The target is the minor tail protein from Nocardiaceae.

Target sequence: MVGLIPGGMTIVYYVSPDGVVIHLSGGTLAGTEGLVLGDGPEGLGHAEAAAIFDNAARMVGEEYVTTTYSKGSIDLPIHVFGRTVDEFHRRRDWLRELITRDRQGWLCVFTTLGWRMLAVRRGAIKPSLKRDPAGATGTTLFVLFYADNPLARAADGDVRVWENKSGLIANGHRALYPGREVAGWPKFTFTGPGLLRLRYDGVDGPVDLKFPPLYVGEELKIDTEYGMQRLRARAANGTERNLWPLMGGSMEPQPIPAGVVTTVKFSVMGGSSATRLWATVPRCQEGLL

Starting binder: MYDVLIIRPDGSTRRTTYRFFEDDLPPDDNDYIYRYRDEDGNERYLKIFILVQNPRDPSEFTAVMQEEGEQEGAIARLRRR

All structures and binding effects here are model predictions, and experiments might show otherwise.

What happens when the binder takes Asp31 to Leu, Tyr34 to Trp, Arg35 to His and Ile75 to Leu?

Result: Predicted binding is reduced. Loop residue 31 gives up its salt bridge to target Arg153, and strand residue 35 its bridge to target Glu219. Trp34 and Leu75 find no lasting partner, and the binder repositions, so no single substitution can be blamed.

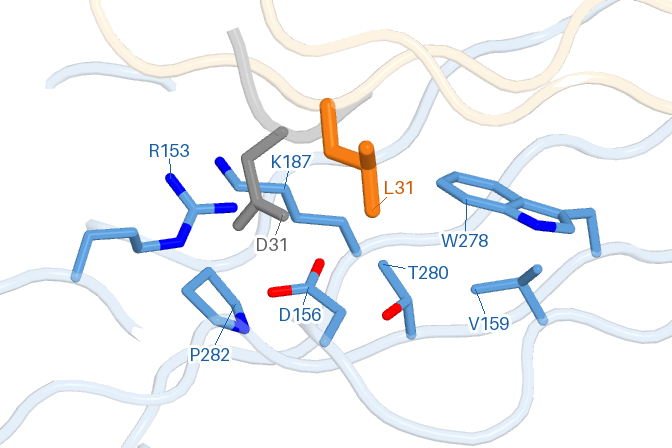
Asp31 to Leu near target Arg153, Asp156 and Thr280, with the old side chain gray, the new one orange and target residues blue. Here and below, any dashes link polar atoms that lie close in one sampled model; the description keeps to bonds found in a majority of the models.

What about Glu22 to Asp with Ile75 to Val?

Result: Predicted binding is essentially unchanged. The shorter loop acid still pairs with target Lys221 and still sits near the like-charged Glu219. Val75 keeps target Tyr13 but loses Val21. The starting design remains the incumbent.

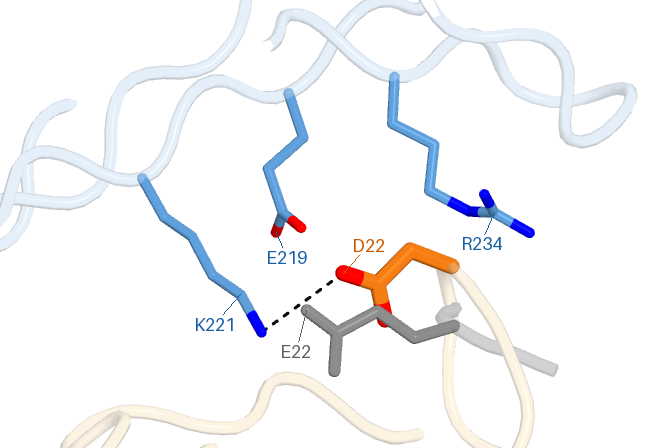
Glu22 to Asp beside target Glu219, Lys221 and Arg234.

How does Pro9 to Ser with Arg35 to Glu fare?

Result: This variant underperforms in silico. Ser9 still touches target Trp115. Glu35 gains a salt bridge to target Arg276, but puts a negative charge beside Glu219, formerly arginine's partner. That repulsion is a plausible cost.

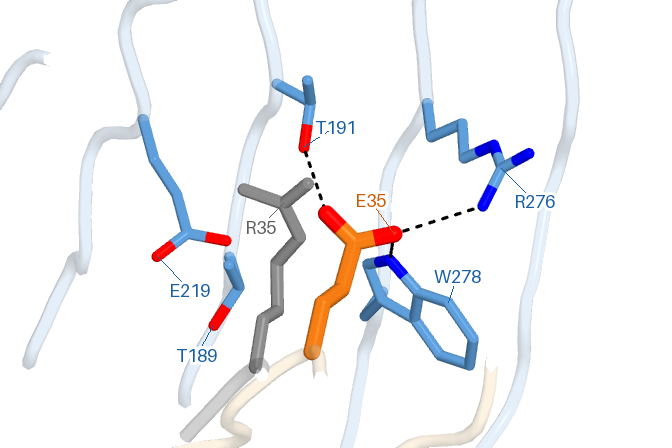
Arg35 to Glu among target Thr191, Glu219, Arg276 and Trp278.

Suppose we combine Pro9 to Arg, Glu22 to Leu, Phe49 to Lys and Pro55 to Glu?

Result: Computed binding goes down. Arg9 leaves target Trp115 for Ile11 and Phe110, Leu22 forfeits the bridge to target Lys221, and Lys49 replaces a ring with a charged chain against the target's hydrophobic Met117. Glu55 pairs with target Arg103, apparently without making up the difference.

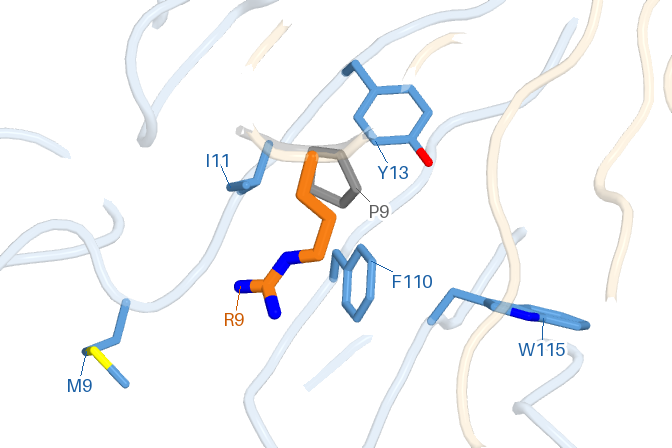
Pro9 to Arg near target Ile11, Phe110 and Trp115.

What follows from Tyr45 to Arg and Pro55 to Ala?

Result: The variant is a far poorer predicted binder. On its strand, Tyr45 lay against target Val159, Val161 and Trp278, a hydrophobic patch suited to a ring. Arg45 holds none of these, Ala55 only grazes target Asp18, and the binder settles differently.

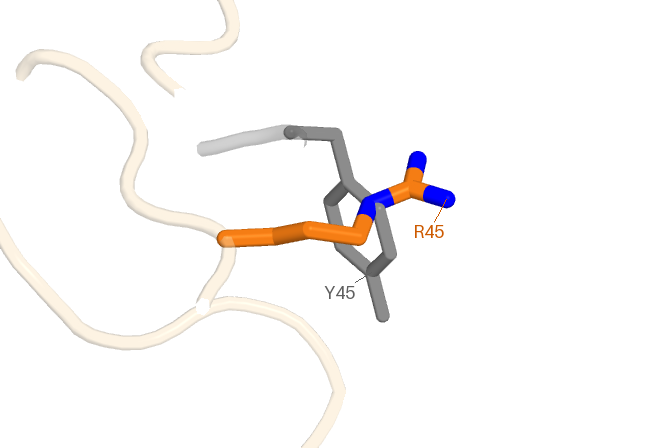
Tyr45 to Arg, with the old binder laid onto the new pose and no target residue near enough to draw.

And Glu22 to Gly together with Gln66 to Arg?

Result: Predicted binding is improved, and this variant becomes the incumbent. Gln66 had no regular partner, whereas the longer Arg66 hydrogen-bonds to the target backbone at Ala155 and Gly157. Gly22 sheds both the bridge to target Lys221 and the repulsion from Glu219, while binder Phe21 comes to rest on target Glu219, Ala235 and Ala236. Either substitution could be responsible.

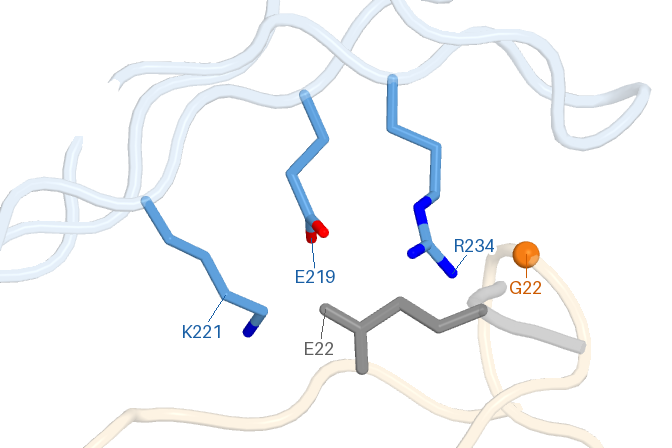
Glu22 to Gly beside target Glu219, Lys221 and Arg234.

What do Arg35 to Lys and Ala74 to Ser do?

Result: Computed binding falls. Lys35 keeps the salt bridge to target Glu219 and the contact with Trp278, while residue 74 stays marginal, so the contacts explain little. Arginine's flat guanidinium group may fit this spot better.

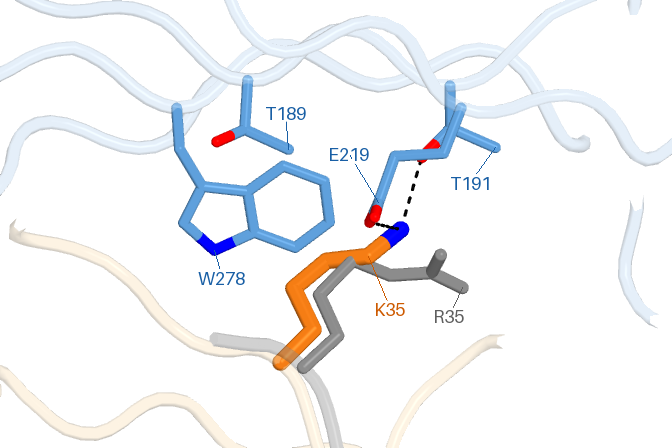
Arg35 to Lys among target Thr191, Glu219 and Trp278.

How about Tyr45 to Val with Lys47 to His, along one strand?

Result: This is a poorer predicted binder. Val45 touches target Trp278 but is seemingly too short to reach Val159 and Val161. His47 stays against target Thr280 without lysine's hydrogen bond, and binder Ile33 loses its backbone bond to target Lys221.

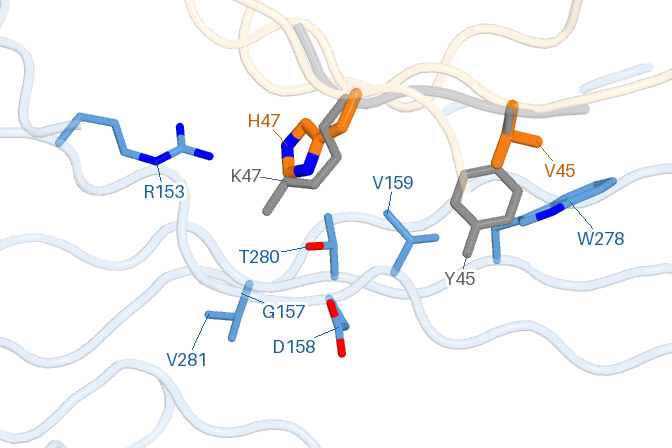
Tyr45 to Val and Lys47 to His near target Val159, Trp278 and Thr280.

Where do Pro9 to Ile, Ile50 to Glu, Arg66 to Gln and Gly73 to Glu lead?

Result: Predicted binding is sharply reduced. Ile50 nestled against target Trp106 and Met117; Glu50 hydrogen-bonds to Gln104 and Trp106 but abandons Met117, probably a poor trade on a hydrophobic surface. Gln66 bonds to target Asp156 in place of Ala155 and Gly157. As the binder moves, its backbone bond to target Trp115 passes from residue 73 to Ile9.

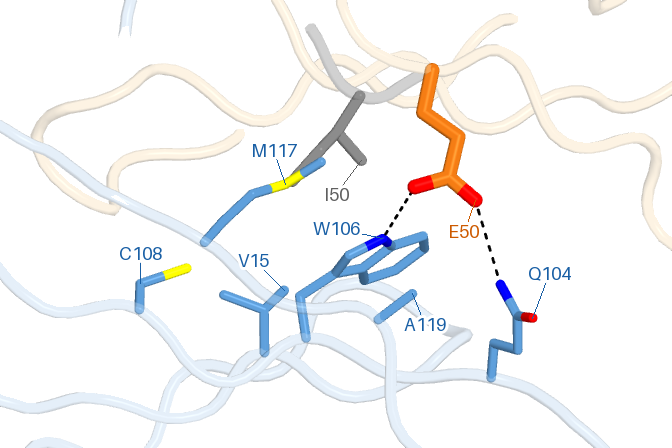
Ile50 to Glu near target Gln104, Trp106 and Met117.

What if two loop positions change, Asp10 to Pro and Tyr32 to Pro?

Result: Computed binding drops steeply. Pro10 meets target Leu29 and Pro32 still touches Lys187, but binder Pro9 loses target Phe110 and Trp115. Proline restricts the backbone and has no amide hydrogen, so it may distort these loops.

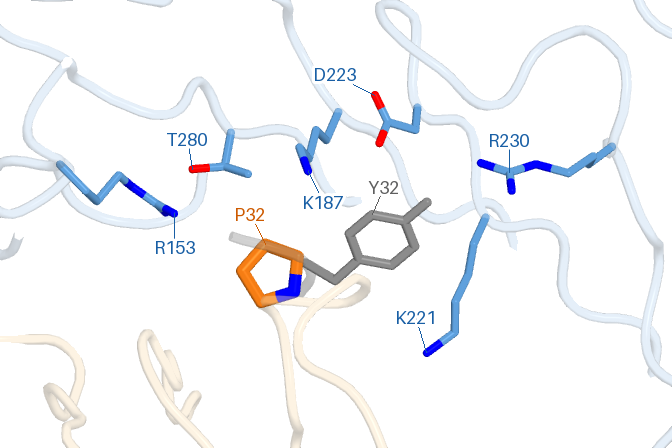
Tyr32 to Pro near target Arg153, Lys187 and Lys221.

How does the binder respond to Tyr32 to Asn plus Tyr45 to Arg?

Result: It underperforms badly in silico. The complex cannot be placed reliably, so the new contacts are unknown. Removing the rings that met target Lys187 and the patch around Trp278 may leave too little to anchor it.

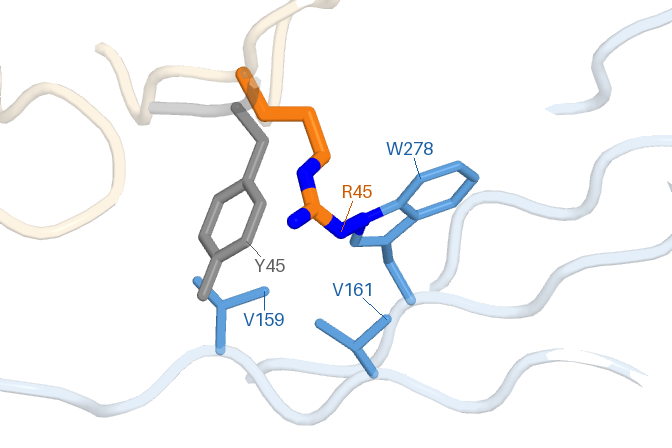
Tyr45 to Arg, shown with target Val159, Val161 and Trp278.

What comes of Tyr45 to Ser, Lys47 to Tyr, Ile50 to Val and Glu72 to Leu?

Result: Predicted binding is greatly reduced. Val50 and Leu72 keep their predecessors' partners, and Tyr47 lies against target Val159 and Thr280 without lysine's hydrogen bond. Ser45 merely brushes target Trp278, suggesting that a ring at 47 cannot replace the one at 45.

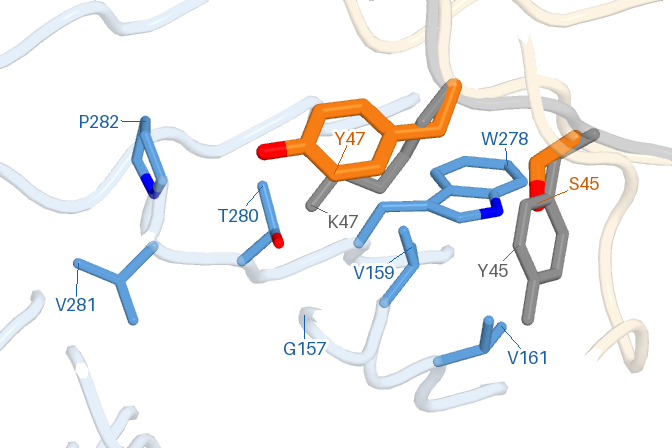
Tyr45 to Ser and Lys47 to Tyr near target Val159, Val161, Trp278 and Thr280.

What is the effect of Glu43 to Asp and Val52 to Ile?

Result: Computed binding goes down a long way. The shorter Asp43 no longer reaches target Arg276 for a salt bridge. The larger Ile52 keeps target Asp18 and Gly19 but loses Trp106. Side-chain length may matter at either strand position, though these losses hardly explain so large a fall.

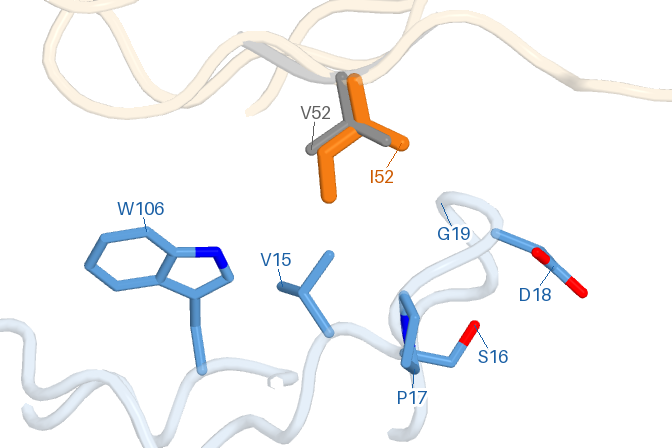
Val52 to Ile beside target Asp18, Gly19 and Trp106.

What about Ile7 to Thr alongside Pro55 to Arg?

Result: This variant outperforms the incumbent in silico and replaces it. Residue 7 only skims target Leu29 in either form. Pro55 simply leaned on target Asp18, whereas Arg55 adds a salt bridge and a backbone hydrogen bond to it. That pairing is the likelier source of the gain, despite the target's like-charged Arg103 nearby.

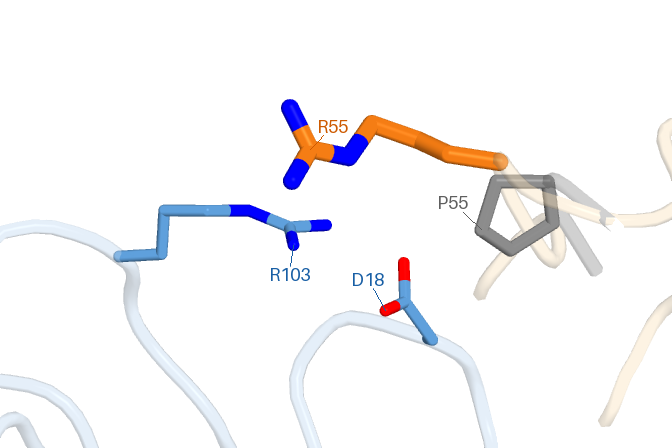
Pro55 to Arg with target Asp18 and Arg103.

How do Phe21 to Leu, Asp31 to Gly, Val64 to Phe and Gly73 to Leu fare together?

Result: They give a better predicted binder, and all are carried forward. Strand residue 64 already touched target Trp115 and Met117, and its new ring also reaches Tyr13 and Cys108. Leu73 exchanges a backbone bond for side-chain contact with target Trp115, Met117 and Ala155. Leu21 lets go of the target, while residue 31 stays peripheral. Fuller coverage of the hydrophobic surface plausibly drives the gain, though no substitution is tested alone.

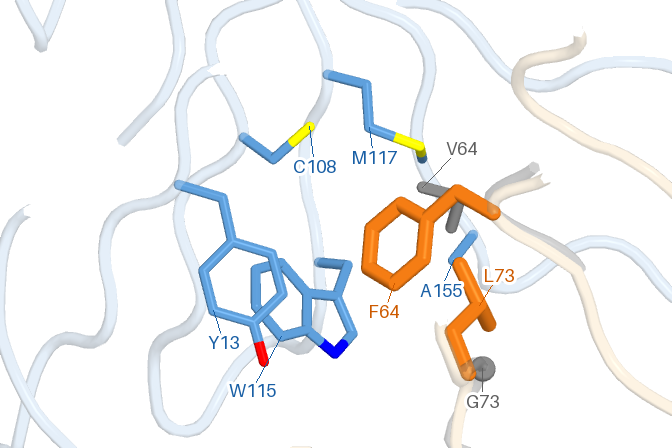
Val64 to Phe and Gly73 to Leu among target Tyr13, Cys108, Trp115, Met117 and Ala155.

What happens with Ile33 to Val, Lys47 to Pro, Gln53 to Glu and Arg55 to Gln?

Result: Predicted binding is reduced. Val33 loses target Thr280, and its backbone bond switches from Lys221 to Thr189. Pro47, ill suited to a strand, lacks lysine's bonds to target Gly157 and Thr280. Glu53 finds no partner, Gln55 surrenders the bridge to target Asp18, and the binder slips to a different position.

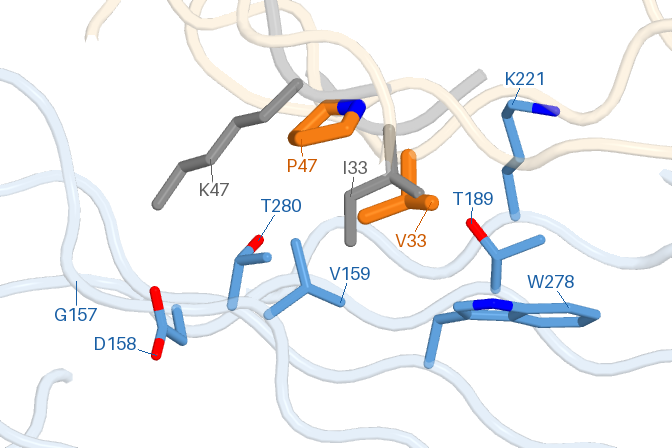
Ile33 to Val and Lys47 to Pro near target Val159, Thr189, Lys221 and Thr280.

The best design overall carries Ile7 to Thr, Phe21 to Leu, Glu22 to Gly, Asp31 to Gly, Pro55 to Arg, Val64 to Phe, Gln66 to Arg and Gly73 to Leu. It is a far better predicted binder than the start, with a confidently modelled interface.

Final binder: MYDVLITRPDGSTRRTTYRFLGDDLPPDDNGYIYRYRDEDGNERYLKIFILVQNRRDPSEFTAFMREEGEQELAIARLRRR

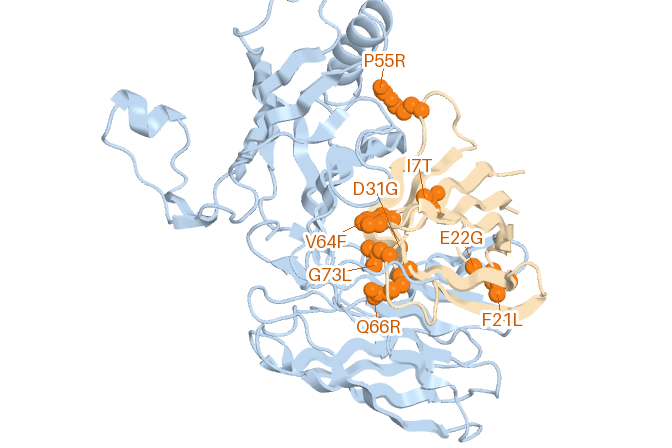
The whole final complex, with the target pale blue, the binder pale orange and side chains that differ from the start as orange spheres.

What, then, does this target want? With the caution that substitutions always came in groups, the predictions favor covering two hydrophobic areas. Binder Ile33 and the aromatic Tyr45 serve the one around target Val159 and Trp278. Binder Phe49, Ile50, Phe64 and Leu73 serve the one around target Met117, with bulky side chains preferred at 64 and 73.

Around these, the predictions favor long, positively charged binder side chains: Arg35 for target Glu219, Arg55 for Asp18, Lys47 for Gly157 and Thr280, and Arg66 for the backbone at Ala155. They also favor keeping binder Tyr32, Glu43 and Val52. They disfavor small or charged replacements for Tyr45, charges at 49, 50 or 73, any tested replacement of Arg35, and proline at 10, 32 or 47.